User: The target is a DUF2771 domain-containing protein from Actinomycetes, possibly just one domain of it: MKSYRRAGVIATVTLAGAGLLSACQKPVPLVTVLANETVTQLHPQEYCFDATHPCRKSGDDPQPIKARAGSTISIDVPKAVADKYWLVSAYSLDSSNKATAIDGAGTTLLHNQNNARITVPFTGTSYYIAIQQTNGKTAAGIWQAAVQITGSEG

The starting design is a 67-residue minibinder: SEERDERQKKILRELAEDVIDDGADVDEFIDRLEYVLFSVNGGGSSEEIWIIENFKEALEEVKEERQ

Predicted starting complex, target first:
Amino acid sequence: MKSYRRAGVIATVTLAGAGLLSACQKPVPLVTVLANETVTQLHPQEYCFDATHPCRKSGDDPQPIKARAGSTISIDVPKAVADKYWLVSAYSLDSSNKATAIDGAGTTLLHNQNNARITVPFTGTSYYIAIQQTNGKTAAGIWQAAVQITGSEG
Amino acid sequence: SEERDERQKKILRELAEDVIDDGADVDEFIDRLEYVLFSVNGGGSSEEIWIIENFKEALEEVKEERQ
């Protein structure tokens, strides 16, 4: 019977079912960054859907992007982030890879807003941005980009 | 600016109400928010520190009102 032989396909379900469960899992939200006319999709370093499930984590380094000194980076977030509370922070790394926050280079706390714009520093050769989401329970999201500053004055 | 600060305080108050009214573990929420803000960028910017401190104030206000 073909349906029973298809049930055998369902019985190898740990692969197909794991694939189906992975396909049925909500995709993690991606953050879109526009810099130097180039669009980059950021995958989160960490994302928590809710308090009842382990957070999904990535070991990936921040995604590289290029941006001209003094230019605008536009950040678009999907509805899952926009409907919650989020912000953009900015930081630099010293020669020992120690992070230092850059005052004035991020955003305020955003709510019910799907876009933000930030200004690339006029000096330096690189810095980092992080889009950070928080929700009312334990939800959190972190998306990072490594910004190579081009055309800088130093 | 004063106007920007007032808009921010309104948003922070709304977040505080959401956290408390949803029955969230407030201490765990603060720990998570601080971890995100401070661990990622090596000690938050002055703006982020301001956000955290004003959020904690909003939480205390909402807690008092909900008693």

Where does it sit?

Advisor: Its first helix lies along the target's Tyr85, Thr108 and Leu109. Its second helix and the following loop cover a strand surface bearing Glu46, Leu87, Tyr91, Gln132 and Ile142, and its third helix starts beside target Asp103. All structures and binding effects here are predictions, not laboratory measurements.

User: What happens with arginine in place of binder Ile11, proline in place of Glu28, and aspartate in place of both Ser46 and Glu47?

Advisor: Ile11 rests against target Tyr85, Leu109 and His111, Glu28 has no stable partner, and Ser46 and Glu47 meet target Asp103. The mutant is expected to be a much weaker binder, with no reliable placement. A charge in a hydrophobic contact, a proline in a helix and another acid near Asp103 could each contribute.

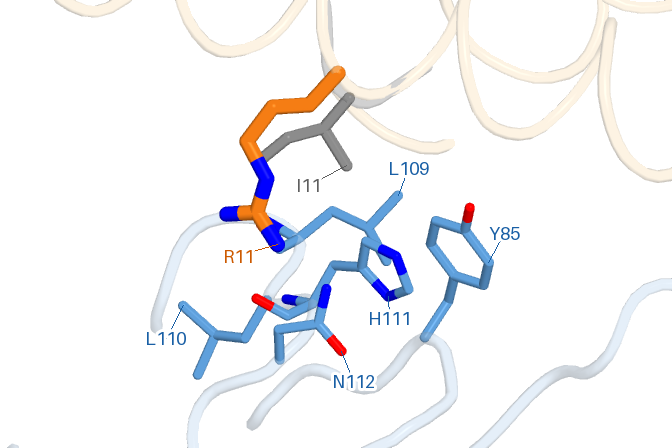
Arginine in place of Ile11, overlaid on the parent pose near target Tyr85, Leu109 and His111, with the old side chain gray, the new one orange and target residues blue. Dashes in these pictures mark polar contacts in a single prediction; only those that persist from model to model count as bonds in the text.

User: And isoleucine in place of the binder's Ser45?

Advisor: This loop serine only grazes target residues Ala101 to Asp103. The modelled interaction gets weaker. Isoleucine contacts Ala101, but binder Asn41 loses target Tyr91 and Ala101, and binder Leu37 loses target Leu87. The branched side chain may displace the loop.

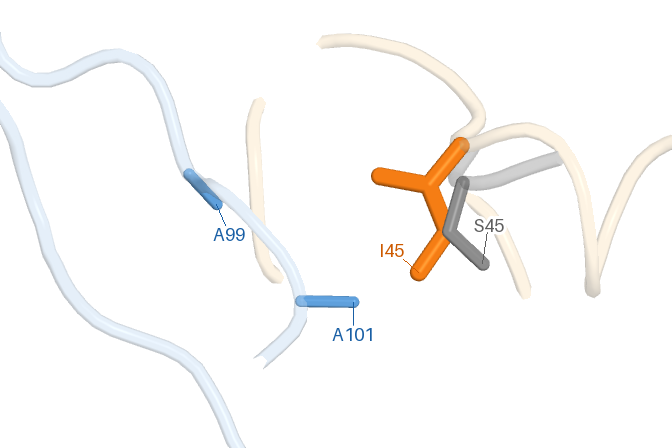
Isoleucine in place of Ser45 near target Ala99 and Ala101, with the old binder overlaid on the new pose.

User: What about proline in place of Gly42?

Advisor: Gly42, in the same binder loop, brushes target Ala99. A weaker binder is expected. Proline finds no lasting contact, and binder Asn41 again loses its partners, perhaps because the loop needs glycine's flexibility.

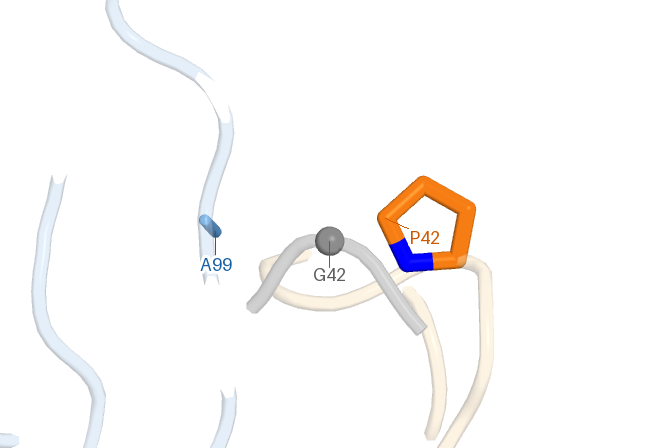
Proline in place of Gly42, beside target Ala99.

User: Suppose the binder has isoleucine in place of Gln8, glutamine in place of Asp22, and histidine in place of both Tyr35 and Val40.

Advisor: On the target, Gln8 touches Thr108 and hydrogen-bonds to Leu109's backbone, Asp22 meets Lys137, Tyr35 skims Glu46, and Val40 lies against Tyr91 and Ile142. The modelled interaction gets much weaker, and the pose is uncertain. Losing Gln8's hydrogen bond or making position 40 polar might be responsible, but neither is isolated.

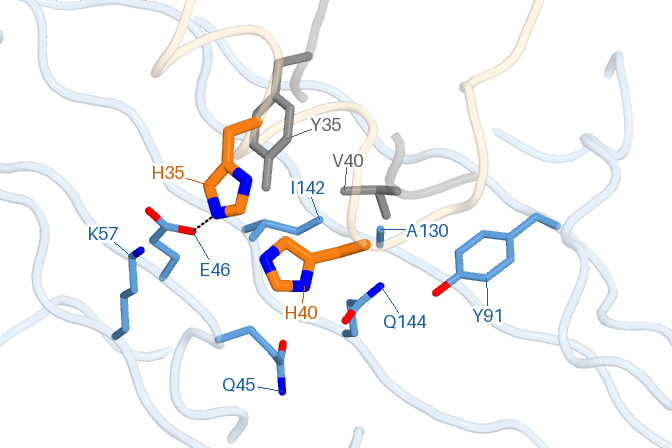
Histidine in place of Val40 and Tyr35, with target Glu46, Tyr91 and Ile142.

User: How about alanine in place of binder Ile11, lysine in place of Glu14, asparagine in place of Glu28 and serine in place of Glu47?

Advisor: Ile11 sits in its hydrophobic patch, Glu14 grazes target Tyr85 and His111, Glu28 is free, and Glu47 hydrogen-bonds to target Gly104's backbone. This mutant is expected to bind far more weakly, and cannot be placed confidently. Lost packing at 11 and a lost bond at 47 are both plausible causes.

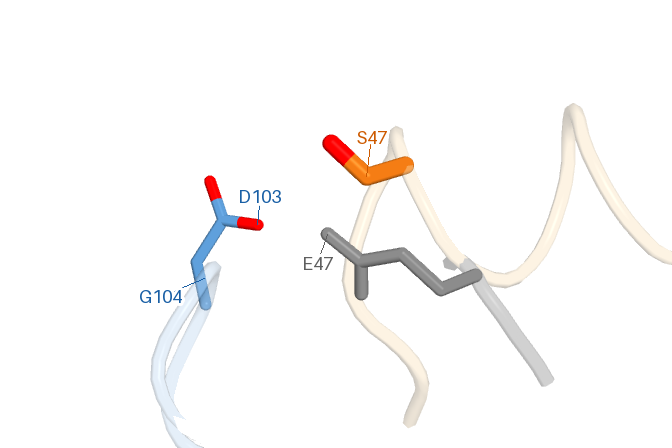
Serine in place of Glu47, near target Asp103 and Gly104.

User: What does proline in place of binder Asn41 do?

Advisor: Asn41 touches target Tyr91 and forms a backbone hydrogen bond with target Ala101. The modelled interaction weakens. Proline keeps the Tyr91 contact but not the bond, and its ring may force an unsuitable loop shape.

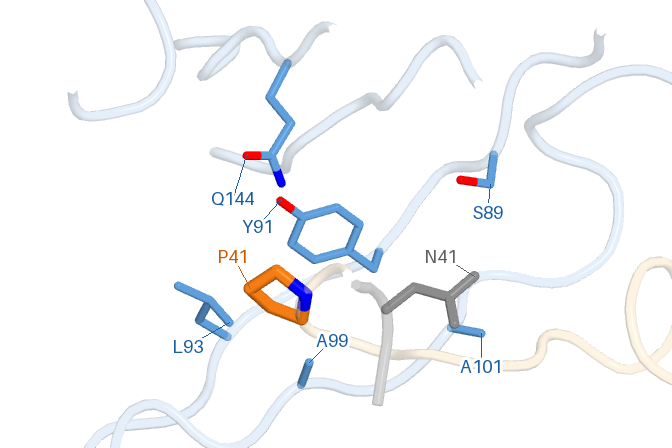
Proline in place of Asn41, with target Tyr91, Ala99 and Ala101.

User: And methionine in place of binder Gln8, proline in place of both Leu15 and Ala24, and asparagine in place of Arg32?

Advisor: Gln8 bonds to target Leu109, Leu15 contacts target Tyr85, Ala24 touches target Lys137, and Arg32 forms a salt bridge with target Glu46. The prediction is a weaker binder, with no dependable pose. Proline at 15 could disrupt the first helix, though the other changes may also matter.

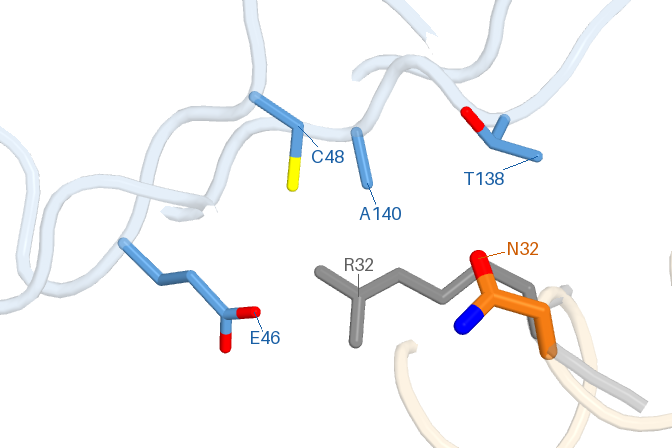
Asparagine in place of Arg32, overlaid on the parent pose near target Glu46 and Thr138.

User: What if the binder carries tyrosine in place of Asp22, aspartate in place of Glu28, tryptophan in place of Phe29 and alanine in place of Val36?

Advisor: Asp22 and Phe29 lie against the target's Asn135 to Lys137 loop, Glu28 has no steady partner, and Val36 contacts target Gln132 and Ile142. The modelled interaction becomes far weaker, leaving the placement unresolved. Crowding that loop or shrinking residue 36 might explain it.

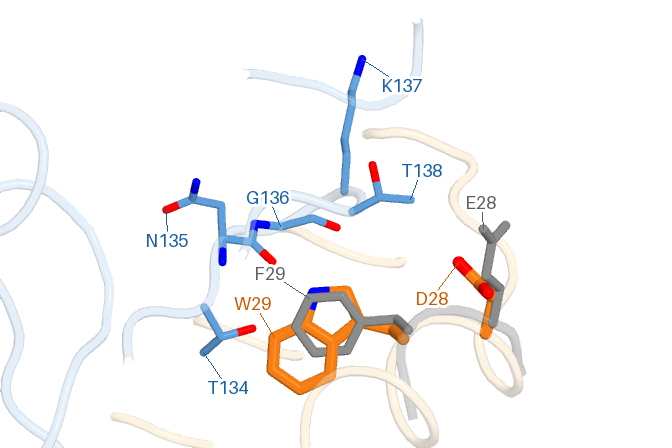
Tryptophan in place of Phe29 and aspartate in place of Glu28, overlaid on the parent pose near target Thr134 to Thr138.

User: What about glutamine in place of Glu14 by itself?

Advisor: This binder glutamate only skims target Tyr85 and His111. The modelled interaction is essentially unchanged. Glutamine settles against Tyr85, while binder Asn41 loses its backbone bond. The charge at 14 seems to matter little.

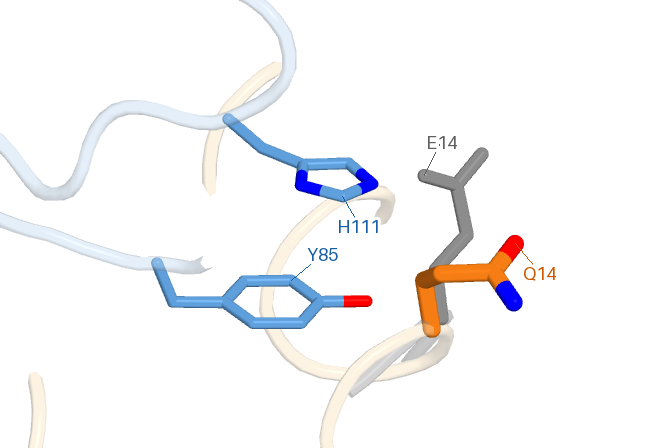
Glutamine in place of Glu14, beside target Tyr85 and His111.

User: And tyrosine in place of binder Val36?

Advisor: Val36 touches target Ile142 and Gln132, hydrogen-bonding to the latter through its backbone. The mutant is expected to be a stronger binder and becomes the parent sequence. Tyrosine keeps that bond and Ile142, reaches target Ala140, and hydrogen-bonds to target Glu46. The ring probably covers surface that valine cannot reach.

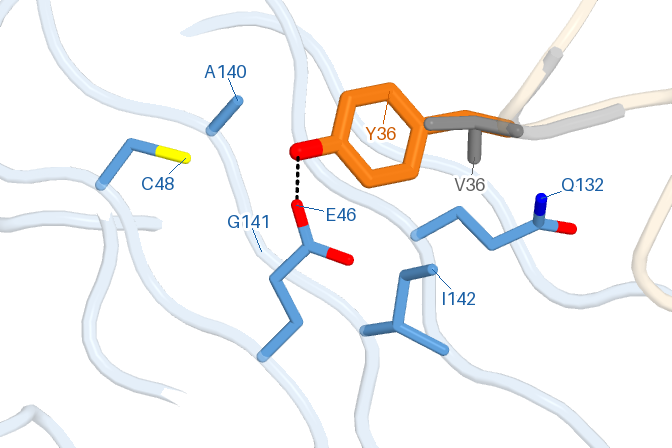
Tyrosine in place of Val36, with target Glu46, Gln132, Ala140 and Ile142.

User: How does this parent respond to phenylalanine in place of Tyr36, alanine in place of Asn41, glutamine in place of Glu48 and leucine in place of Phe55?

Advisor: Tyr36 bonds to target Glu46, Asn41 meets target Tyr91 and Ala101, Glu48 grazes target Leu87 and Ser89, and Phe55 has no regular target contact. The modelled interaction gets much stronger, and all four changes enter the parent sequence.

Phe36 adds target Cys48 and Gly141, while binder Tyr35 takes over the bond to Glu46. Ala41 touches target Tyr91 and Ala99, without the Ala101 bond. Gln48 hydrogen-bonds to target Ser89, Tyr91 and Gln132, and Leu55 makes no steady contact. Closer ring packing and a neutral amide at the interface may both help, but the credit cannot be divided.

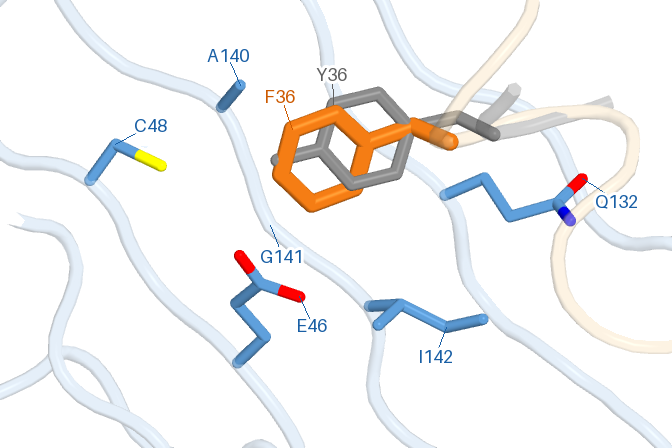
Phenylalanine in place of Tyr36, with target Glu46, Cys48 and Ala140 to Ile142.

User: What about phenylalanine in place of binder Leu37?

Advisor: Leu37 now touches target Gln132 and bonds to it through its backbone. A stronger binder is expected, so this is the new parent sequence. Phe37 spans target Leu87, Gln132 and Thr134, and binder Val40 gains target Gln144. The broader packing apparently outweighs losing that backbone bond and binder Gln48's bond to target Ser89.

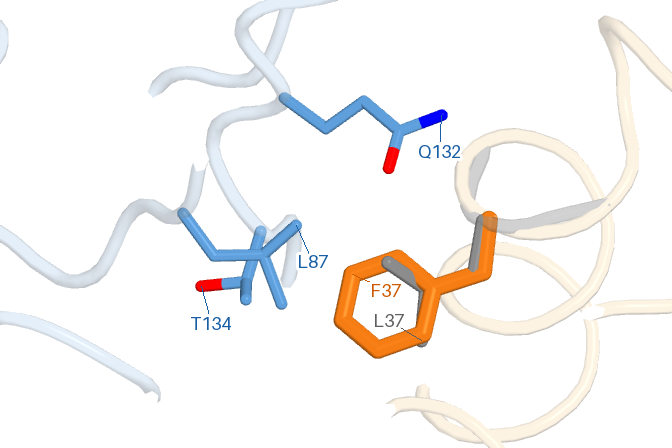
Phenylalanine in place of Leu37, with target Leu87, Gln132 and Thr134.

User: And valine in place of binder Ile11?

Advisor: Ile11 lies against target Tyr85 and Leu109. The mutant is expected to bind about as well as the parent, which keeps isoleucine. Valine retains both contacts, so a slightly smaller hydrophobic group seems sufficient.

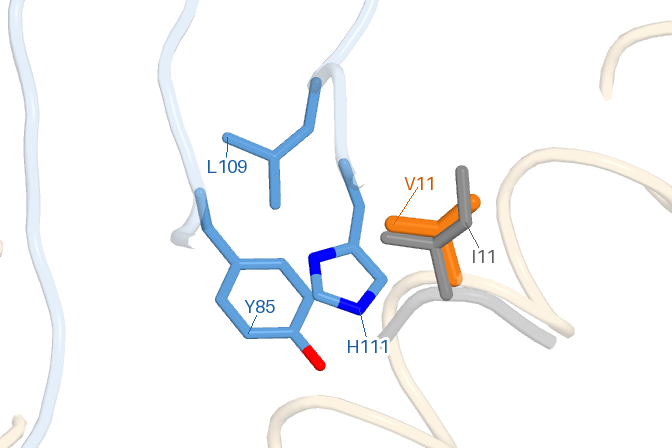
Valine in place of Ile11, near target Tyr85, Leu109 and His111.

User: Suppose the binder has arginine in place of Lys9, lysine in place of Tyr35, leucine in place of Phe37 and isoleucine in place of Val40.

Advisor: Lys9 has no stable partner. On the target, Tyr35 bonds to Glu46, Phe37 covers Leu87, Gln132 and Thr134, and Val40 touches Tyr91 and Gln144. The modelled interaction gets weaker. Neither Arg9 nor Lys35 holds a contact, Leu37 has just a backbone bond to Gln132, and Ile40 trades Gln144 for Gln132. Reversing the favorable change at 37 probably contributes.

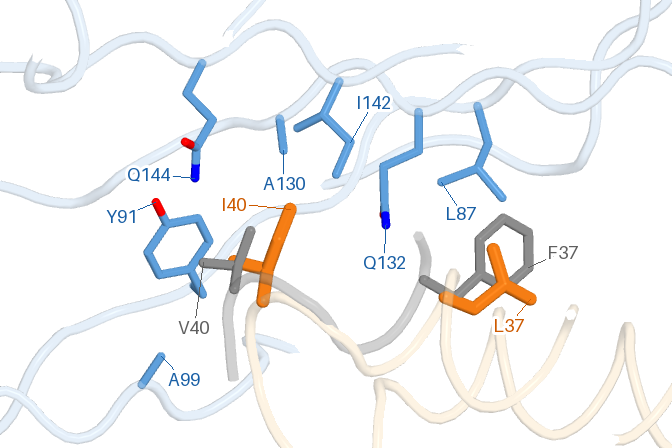
Isoleucine in place of Val40 and leucine in place of Phe37, with target Leu87, Tyr91, Gln132 and Gln144.

User: What does phenylalanine in place of binder Val40 do?

Advisor: Val40 sits against target Tyr91 and Gln144. This is expected to be a weaker binder. The ring contacts target Ile142 instead, while binder Phe37 loses target Thr134 and binder Ala41 loses target Ala99. It seems too bulky for valine's spot.

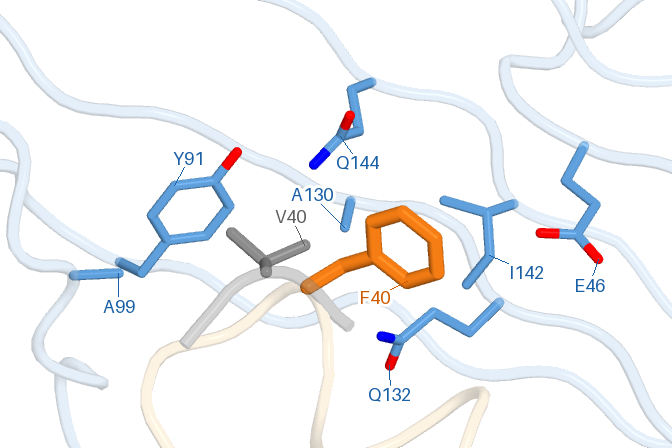
Phenylalanine in place of Val40, with target Tyr91, Ile142 and Gln144.

User: And phenylalanine in place of binder Leu33?

Advisor: Leu33 rests on target Thr134. The modelled interaction weakens. Phenylalanine keeps that contact, but binder Phe29 loses target Asn135 and binder Val40 loses target Gln144, despite new bonds from binder Arg32. The extra bulk may shift the helix.

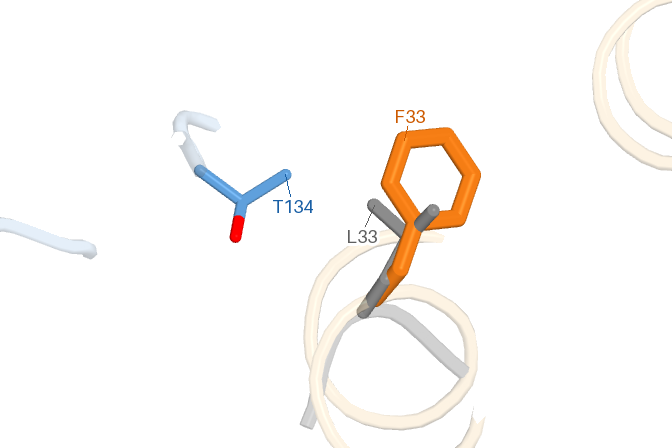
Phenylalanine in place of Leu33, beside target Thr134.

User: Which design is best overall, and what does this target want?

Advisor: The best carries Phe36, Phe37, Ala41, Gln48 and Leu55. It has a confidently predicted interface and is expected to be a much stronger binder than the start: SEERDERQKKILRELAEDVIDDGADVDEFIDRLEYFFFSVAGGGSSEQIWIIENLKEALEEVKEERQ

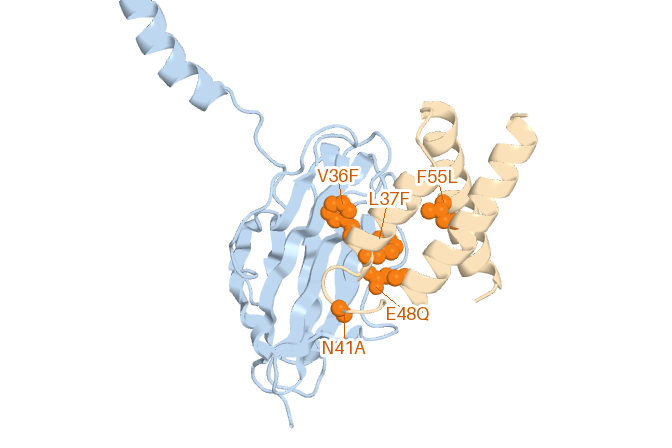
The final complex, with the target pale blue, the binder pale orange and side chains that differ from the start as orange spheres.

The predictions favor aromatic rings at binder positions 36 and 37, the first over target Glu46, Cys48 and Ala140 to Ile142, the second over Leu87, Gln132 and Thr134. Around them, they favor leucine at 33, valine at 40 and either isoleucine or valine at 11. Ala41 and Gln48 suit the site as part of a combined change. Binder Gln8, Asp18, Tyr35, Ser46 and Glu47 supply hydrogen bonds, though their individual value is untested. The predictions argue against phenylalanine at 33 or 40, proline at 41 or 42, and isoleucine at 45.